# Fitting a nanobody to a helical face of a UBC core domain

The site on this target, a UBC core domain-containing protein, poses a problem of mixed chemistry. Leucines and a tryptophan lie among acidic, basic and polar side chains, on a helix and the segments around it. A binder has to cover the greasy patches without stranding their polar neighbours away from water. All structures and binding effects described here are computed, and none has been measured in a laboratory.

Target sequence: MEWHHSRTLQGNQFTIQTNFENRIYSLYIECGPNYPQTPPILKFNNKCNLPCVNQGNGRVDNLNLLKNWKETTTIEHLLTAIKQEMVANKGLKQPPEDAYY

Starting nanobody: QVQLQESGGGLVQAGGSLRLSCAASGSISSIKIMGWYRQAPGKEREFVAGILSDGFTTYADSVKGRFTISRDNDTVYLQMNSLKPEDTAVYYCAAGHDFLAIGPDEMDYWGQGTQVTVSS

Computed backbone of the complex, before any changes:
């Protein structure tokens, strides 16, 4: 199963989807003008209960790759790390499927 | 077709070290991720460590700082240091075509497993 993504205008913003707990989660990714010197912004649209996700706004901010950002880190690396967090936390109760930030 | 063969398991005292090897053969050019999983008696198979084709590594929280995954050509290794009795499990090598499919139900190929037993 692969992340399914759609492009946004200008190619610096992305939305990508993955399955988790039999639901489809949508993740917004924005690569700012200084990317890759600075990290991208990653934000879940669906409410997603994971330690790395801010429960107030959906931002992925408590993720070591983002906190210790390197220019060589790729979007693939970030998505792999987030998916590992999902697999590691599959036992956490998730908000209702129709809950969004 | 991809074949995976683990080796290096065994019995070790707590605090000790083991190094597991996984030799991959067959049509391996399309493999994007290889990894190690483990299954203790009565428990579900769980992710331990993974390595992407570009060398990027990721680890379960329970093994960070103690285990190191690495790759040399078609062979993936798991160096296990500071072993604890709770690390006792059958360790499986796995490989997948999708670097985002790291759940145990999502990997495409599996080895037969190697037993690691850590005695106290």
């Amino acid at each position: 199963m692969e992340w399914h993504h759609s492009r946004t205008l200008q190619g610096n913003q992305f939305t990508i989807q993955t399955n988790f707990e039999n639901r489809i989660y949508s993740l917004y990714i924005e690569c700012g003008p200084n990317y890759p010197q600075t990290p991208p912004i990653l934000k879940f649209n669906n409410k997603c209960n994971l330690p790395c996700v801010n429960q107030g706004n959906g931002r992925v901010d408590n993720l070591n790759l983002l906190k210790n950002w390197k220019e060589t880190t790729t979007i693939e690396h970030l998505l792999t790390a987030i998916k590992q967090e999902m697999v590691a936390n599959k036992g956490l109760k998730q908000p209702p499927e129709d809950a969004y930030y | 077709q991809v074949q995976l063969q683990e080796s290096g398991g065994g019995l070790v005292q707590a605090g000790g070290s083991l190094r597991l090897s996984c030799a991959a053969s067959g049509s391996i050019s399309s493999i994007k991720i290889m990894g190690w999983y483990r299954q203790a008696p009565g428990k579900e198979r769980e992710f331990v460590a993974g390595i992407l084709s570009d060398g990027f590594t990721t680890y379960a929280d329970s093994v960070k700082g103690r285990f190191t995954i690495s790759r040399d050509n078609d062979t993936v290794y798991l160096q296990m240091n500071s072993l604890k009795p709770e690390d006792t499990a059958v360790y499986y090598c796995a490989a997948g075509h999708d670097f985002l499919a790291i759940g145990p139900d999502e990997m495409d190929y599996w080895g037969q497993g190697t037993q690691v037993t850590v005695s106290s």

Residues are numbered sequentially along each chain, not by an antibody scheme. In the starting model, the binder's CDR2 loop lies against target L65 and H77, while its CDR3 reaches target E2, W3 and the helix from E76 to Q84. In the binder's framework, F47 rests on target Q84 and E44 pairs with target K90. Each candidate is made from, and compared with, the best design so far, called the reference.

## CDR2 and CDR3 along the target helix

The first candidate, L52N/L100Y, is predicted to bind much more weakly. In the reference, L52 of CDR2 grazes target H77 and T80, and L100 of CDR3 nestles against target W3 and L79. The candidate cannot be placed reliably, so its contacts are unknown. Tyrosine may be too bulky for the leucine's niche, but the polar asparagine could also be responsible.

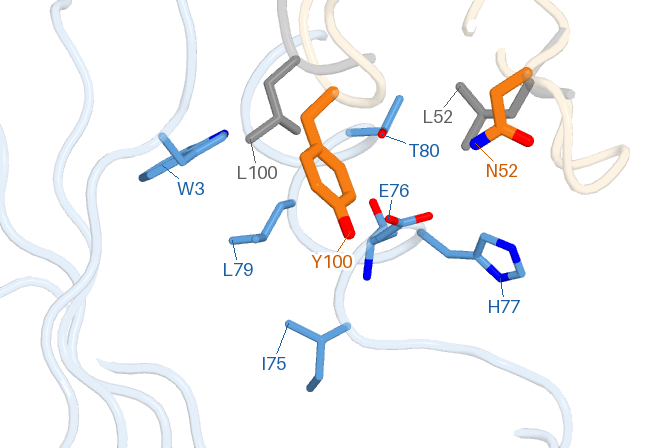
L52N/L100Y is laid onto the reference pose near target W3, H77, L79 and T80, with old side chains gray, new ones orange and target residues blue. Each close-up shows one of several predicted models, with close polar atoms joined by dashes; the text goes by what most predictions agree on, which may be fewer bonds.

With S53R/D105G, predicted affinity increases, and this candidate becomes the reference. Neither position, in CDR2 and CDR3 respectively, holds a steady contact before or after. However, binder D54 no longer sits close to the like charge of target E76. Adding an arginine and removing an aspartate may ease repulsion or adjust the loops, though the two edits cannot be credited separately.

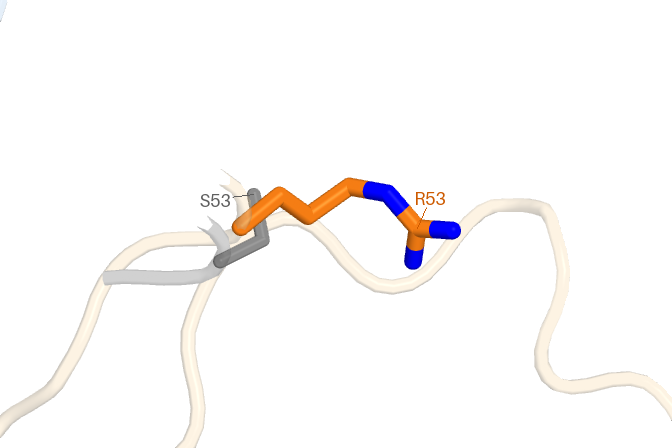
S53R is shown with no target residue close enough to draw.

F56N/D98N makes predicted binding much weaker. The reference's F56 ring in CDR2 covers target L65, H77 and T80, while D98 in CDR3 lies against the similarly charged target E2. No dependable pose emerges. Neutralizing D98 could relieve repulsion, but any such benefit may be outweighed by replacing a broad aromatic surface with a small amide.

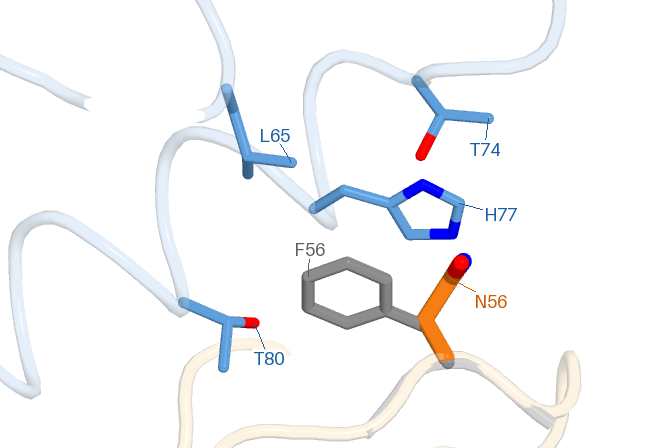
F56N is laid onto the reference pose beside target L65, H77 and T80.

For L52A/L100I, predicted affinity falls sharply, and the binding geometry is uncertain. Alanine shortens a side chain that skims target H77 and T80. Isoleucine rearranges one that, in this reference, fits among target W3, L79, T80 and K83. Isoleucine is about as hydrophobic as leucine but branches nearer the backbone, so the loss may reflect shape at binder position 100, volume at 52, or both.

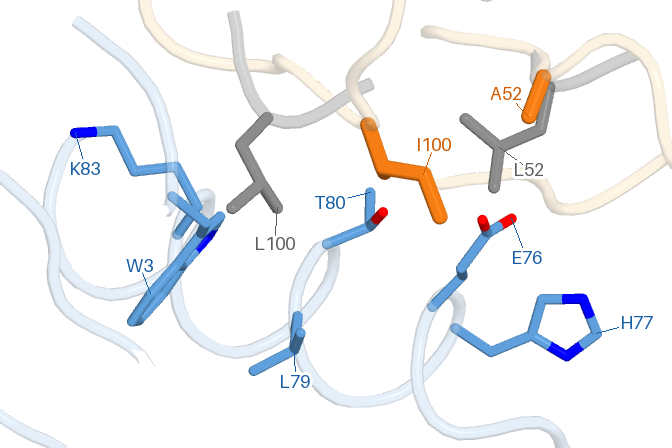
L52A/L100I is overlaid on the reference pose near target W3, H77, L79, T80 and K83.

## Around target K83 and its helical neighbours

The single edit E106Q is predicted to bind far more weakly. In the reference, E106 of CDR3 forms a salt bridge with target K83 and touches target M1, whereas the candidate has no well-defined placement. Glutamine keeps nearly the same size and shape while removing the charge. This clean comparison suggests that the charge pairing is what matters.

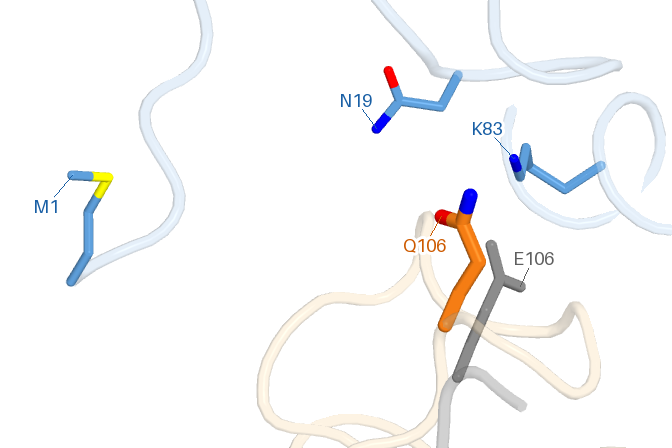
E106Q is shown with target M1, N19 and K83.

Predicted binding is much weaker for L52H/D98Q. Histidine puts a polar ring where binder L52 brushes target H77 and T80, and glutamine removes the charge facing target E2. Without a trustworthy pose, the cause stays open. As with D98N, neutralizing an apparently awkward charge is not enough to make the pair of edits favorable.

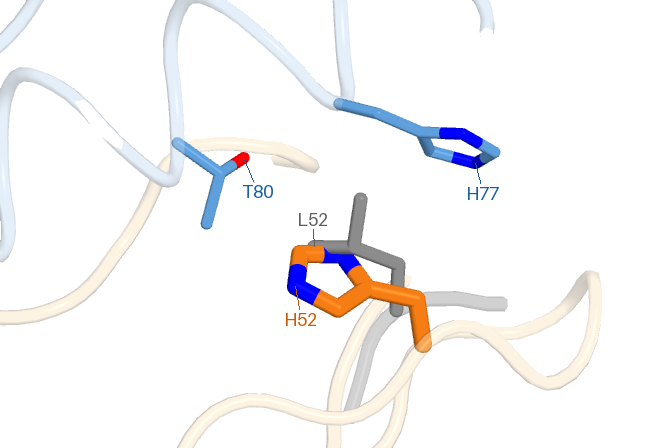
L52H is shown beside target H77 and T80.

I102D/G103V, in CDR3, greatly decreases predicted affinity and leaves the complex unresolved. Binder I102 had been leaning on target K83 and Q84, with G103 just reaching target V87. Aspartate might seem a natural partner for lysine, but lysine and glutamine also have hydrocarbon stems, which isoleucine can cover. Losing that cover may be costly, as may restricting the loop with valine.

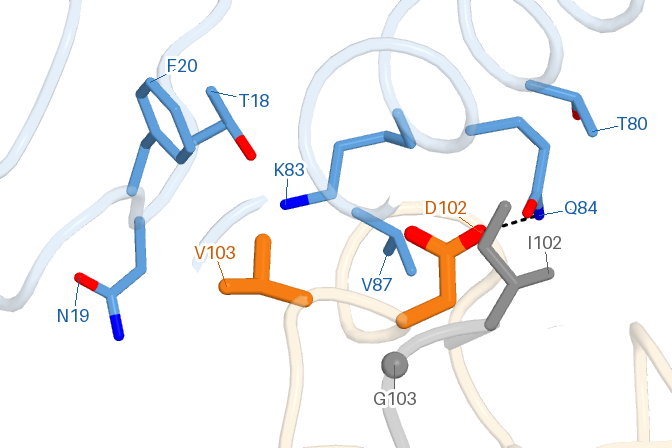
I102D/G103V is shown near target K83, Q84 and V87.

The candidate G103I/E106F is predicted to bind much more weakly. It adds bulk near target V87 and replaces the acidic partner of target K83 with an aromatic ring. Its contacts cannot be assigned, but phenylalanine cannot form a salt bridge. Given E106Q, that loss could suffice, so little can be concluded about G103I.

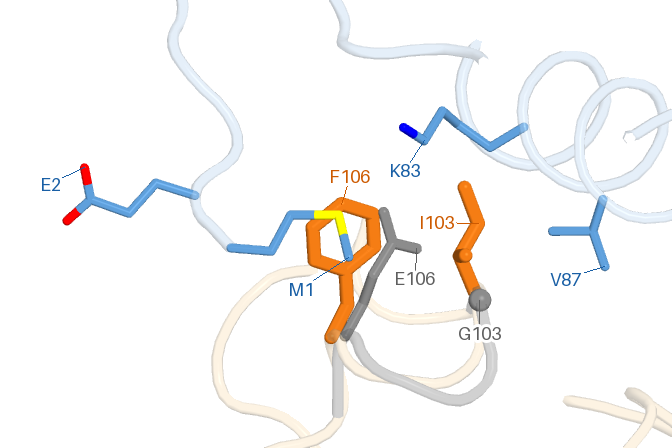
G103I/E106F is shown with target M1, E2, K83 and V87.

T58S/E106Y brings a large decrease in predicted affinity, with no reliable pose. Serine removes a methyl group from a CDR2 residue in light contact with target T80 and Q84. Tyrosine offers target K83 a hydroxyl but no negative charge, which makes the missing salt bridge a plausible cause again.

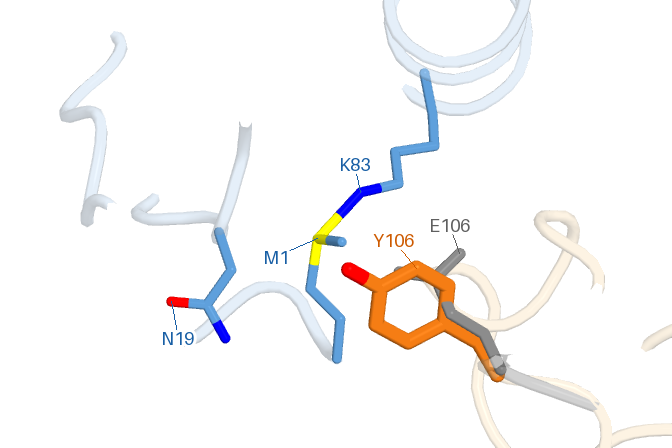
E106Y is laid onto the reference pose near target M1, N19 and K83.

With L52I/I102T, predicted binding is far weaker. One edit moves a branch near target H77 and T80, and the other puts a smaller, more polar side chain where I102 meets target K83 and Q84. The binder's position becomes uncertain. Threonine keeps isoleucine's branching but offers less nonpolar surface, which may matter, although L52I could share the blame.

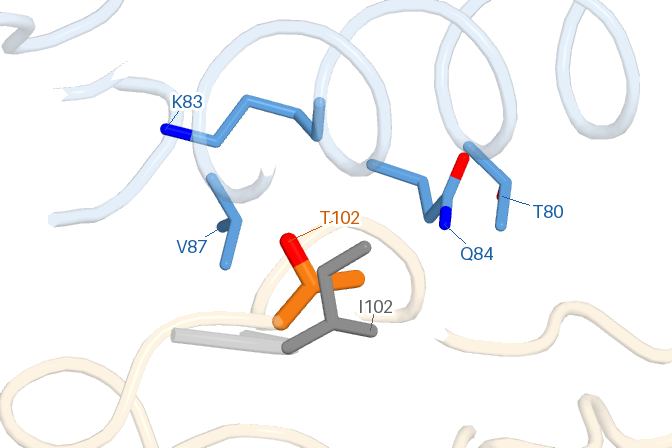
I102T is shown with target T80, K83, Q84 and V87.

Predicted affinity drops steeply for D54H/E106T. In the reference, D54 of CDR2 hydrogen-bonds to target H77 and E106 pairs with target K83. The candidate loses both carboxylates and finds no convincing placement. Because removing the E106 charge is already damaging alone, this result says little about histidine at binder position 54.

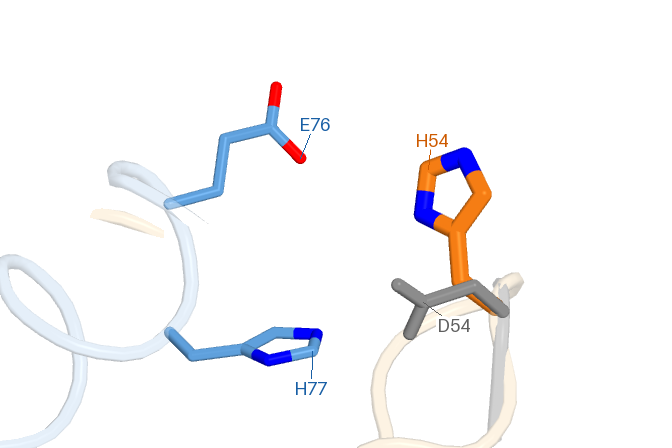
D54H is overlaid on the reference pose beside target E76 and H77.

## The helix toward target V87 and K90

T58Y alone is predicted to bind much more weakly. The binder's threonine only skims target T80 and Q84, and the tyrosine candidate cannot be positioned with confidence. A light contact need not mean spare room: the large ring may crowd the helix or disturb CDR2.

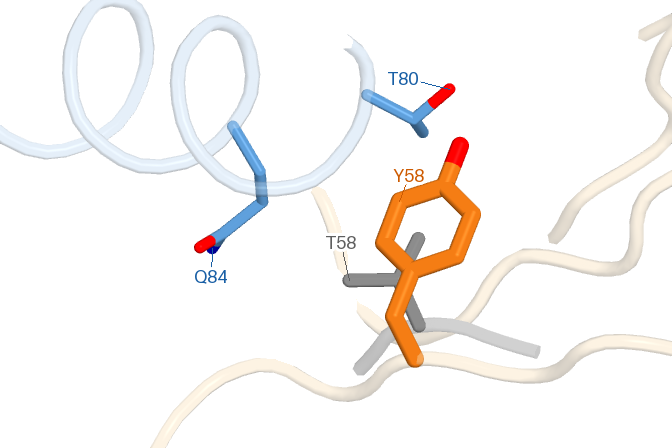
T58Y is shown beside target T80 and Q84.

G103E is predicted to bind more tightly and joins S53R/D105G in the reference. Where glycine scarcely reached target V87, glutamate lies against target V87 and K90 and forms a salt bridge with the lysine. Binder E44 loses its own bridge to that lysine, while binder L100 gains a backbone hydrogen bond to target K83. The benefit plausibly comes from a side chain that offers both a hydrocarbon stem and a polar tip to this mixed surface.

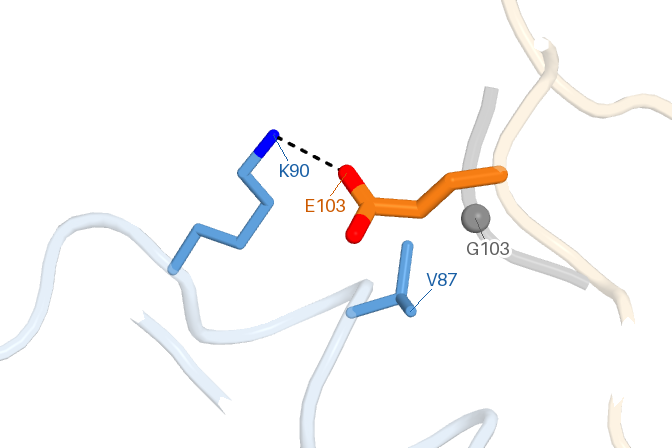
G103E is shown with target V87 and K90.

## CDR3 and the patch at target W3 and L79

For Y59M/L100P, predicted binding is much weaker. Binder position 59 in CDR2 keeps its backbone hydrogen bond to target Q84. Proline still touches target W3, L79 and T80, and also lies against K83, but the backbone hydrogen bond to that lysine is gone. Proline's constrained ring may distort CDR3, although the loss of the tyrosine ring could contribute too.

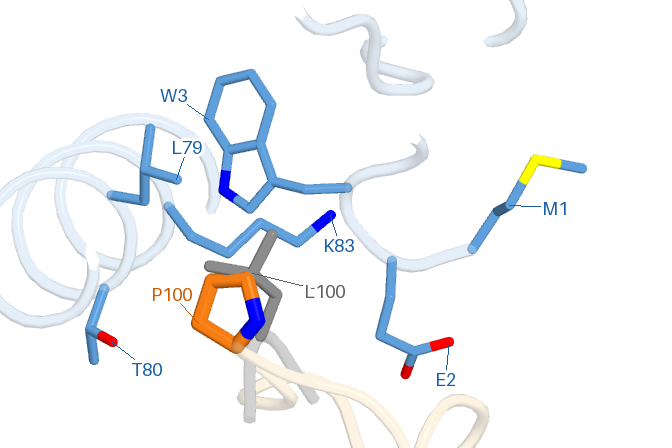
L100P is shown near target W3, L79, T80 and K83.

M107Q leaves predicted affinity about the same, and the reference is kept. Neither methionine nor glutamine at this CDR3 position steadily contacts the target. Binder F99 gains a backbone hydrogen bond to target T80, a reminder that a new contact in a model need not bring a net gain.

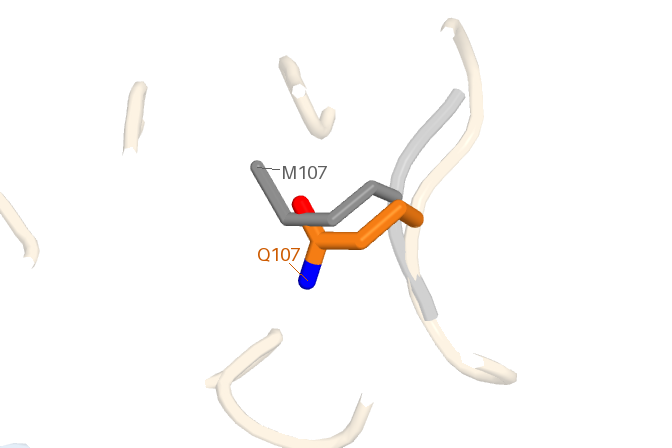
M107Q is shown with no target residue near enough to draw.

I102T/E103K greatly weakens predicted binding. In the reference, I102 rests on target K83, Q84 and V87, and E103 pairs with target K90. The candidate has no credible pose, but it trims nonpolar surface and puts a positive charge where the acid faced a lysine. Either change could account for the result.

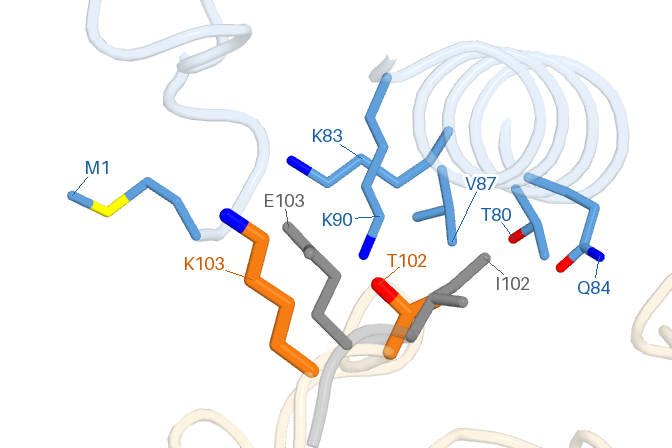
I102T/E103K is shown near target K83, Q84, V87 and K90.

Predicted affinity decreases with F99I/L100Q. At binder position 99, isoleucine retains contact with target E76 but trades target L79 for W3. Glutamine at binder position 100 gives up the leucine's contacts and hydrogen-bonds to target H5 and T18 instead, while binder I102 loses touch with target Q84. The new polar bonds apparently do not repay the lost packing and backbone bond, perhaps because they must compete with water.

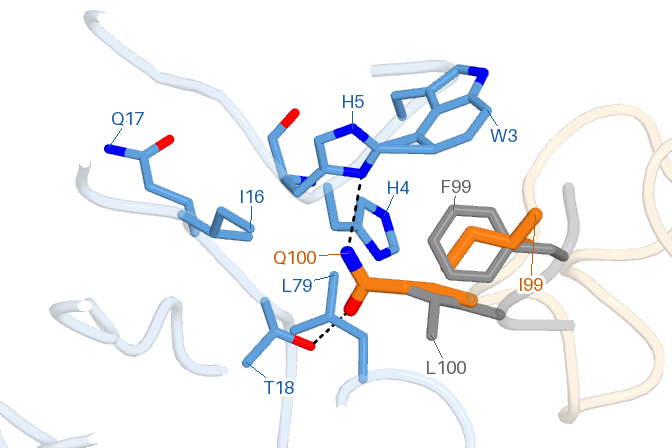
F99I/L100Q is shown near target W3, H5, T18 and L79.

F56Y/L100V is predicted to bind much more weakly. Tyrosine keeps the phenylalanine's contacts with target L65, H77 and T80. The shorter valine still reaches target W3 and L79 but loses T80 and the backbone hydrogen bond to K83, although binder F99 gains a backbone bond to target T80. Poorer filling by valine is a reasonable inference, but a cost from tyrosine's hydroxyl cannot be excluded.

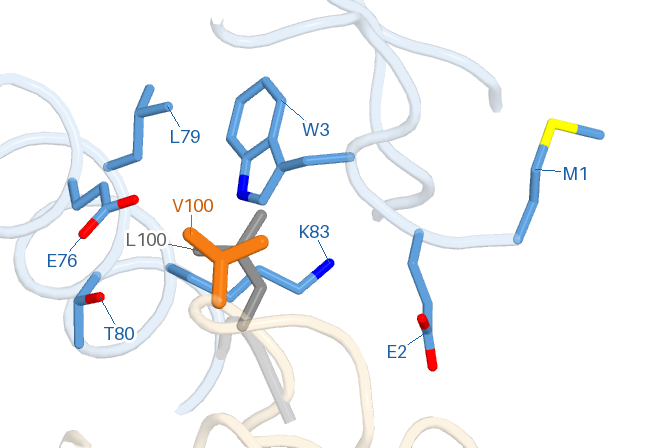
L100V is shown near target W3, L79, T80 and K83.

With G96A/M107Q, predicted binding is stronger, and both edits are carried forward. These positions near the two ends of CDR3 make no steady target contact before or after. Elsewhere, binder E44 regains its salt bridge with target K90, while binder E103 gives up that pairing to lie against target F20 and hydrogen-bond to the backbone of target E21. Since M107Q alone made little difference, alanine probably matters, by itself or together with glutamine, perhaps by restricting the loop's shape.

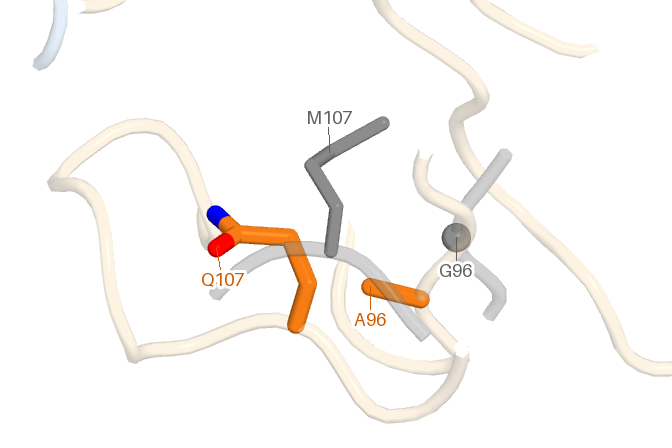
G96A/M107Q is shown with no target residue close enough to draw.

## The whole interface

The best design carries S53R/G96A/G103E/D105G/M107Q. It is predicted to bind much more tightly than the starting nanobody, and its interface is modelled with confidence.

Final sequence: QVQLQESGGGLVQAGGSLRLSCAASGSISSIKIMGWYRQAPGKEREFVAGILRDGFTTYADSVKGRFTISRDNDTVYLQMNSLKPEDTAVYYCAAAHDFLAIEPGEQDYWGQGTQVTVSS

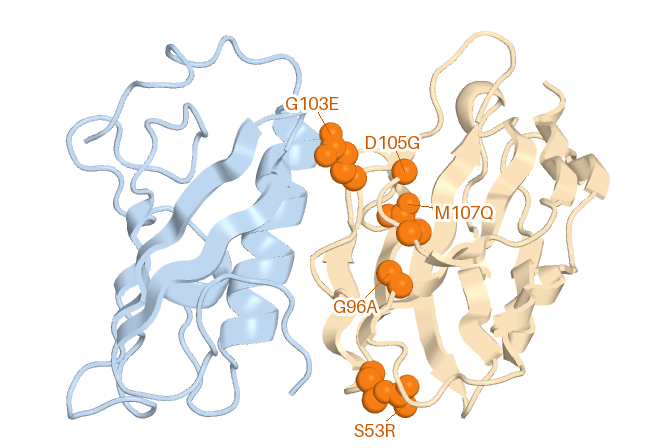
The final complex is shown with the target pale blue, the binder pale orange and the side chains that differ from the start as orange spheres.

The predictions favor a binder with a hydrophobic centre. In CDR3, F99 and L100 cover target W3 and L79, and I102 lies along target K83, Q84 and V87. In CDR2, F56 covers target L65, H77 and T80. Every candidate that alters these residues has weaker predicted binding, even with conservative replacements, though each carries two edits and none isolates a position.

Around that centre, the predictions favor well-placed acids. The clearest cases are binder E106, facing target K83, and binder E103, which can reach either target K90 or the loop at target F20 and E21. In the best design E103 sits near the like charge of target E21, so its value is probably not charge pairing alone. Binder D54 meets target H77, F47 and the Y59 backbone meet target Q84, and E44 meets target K90, but their separate contributions are untested.

The predictions argue against removing the charge at binder position 106, placing a bulky ring at 58 and, less certainly, replacing L52. They favor keeping the central side chains intact and seeking further gains at nearby loop positions that have little or no direct contact with the target.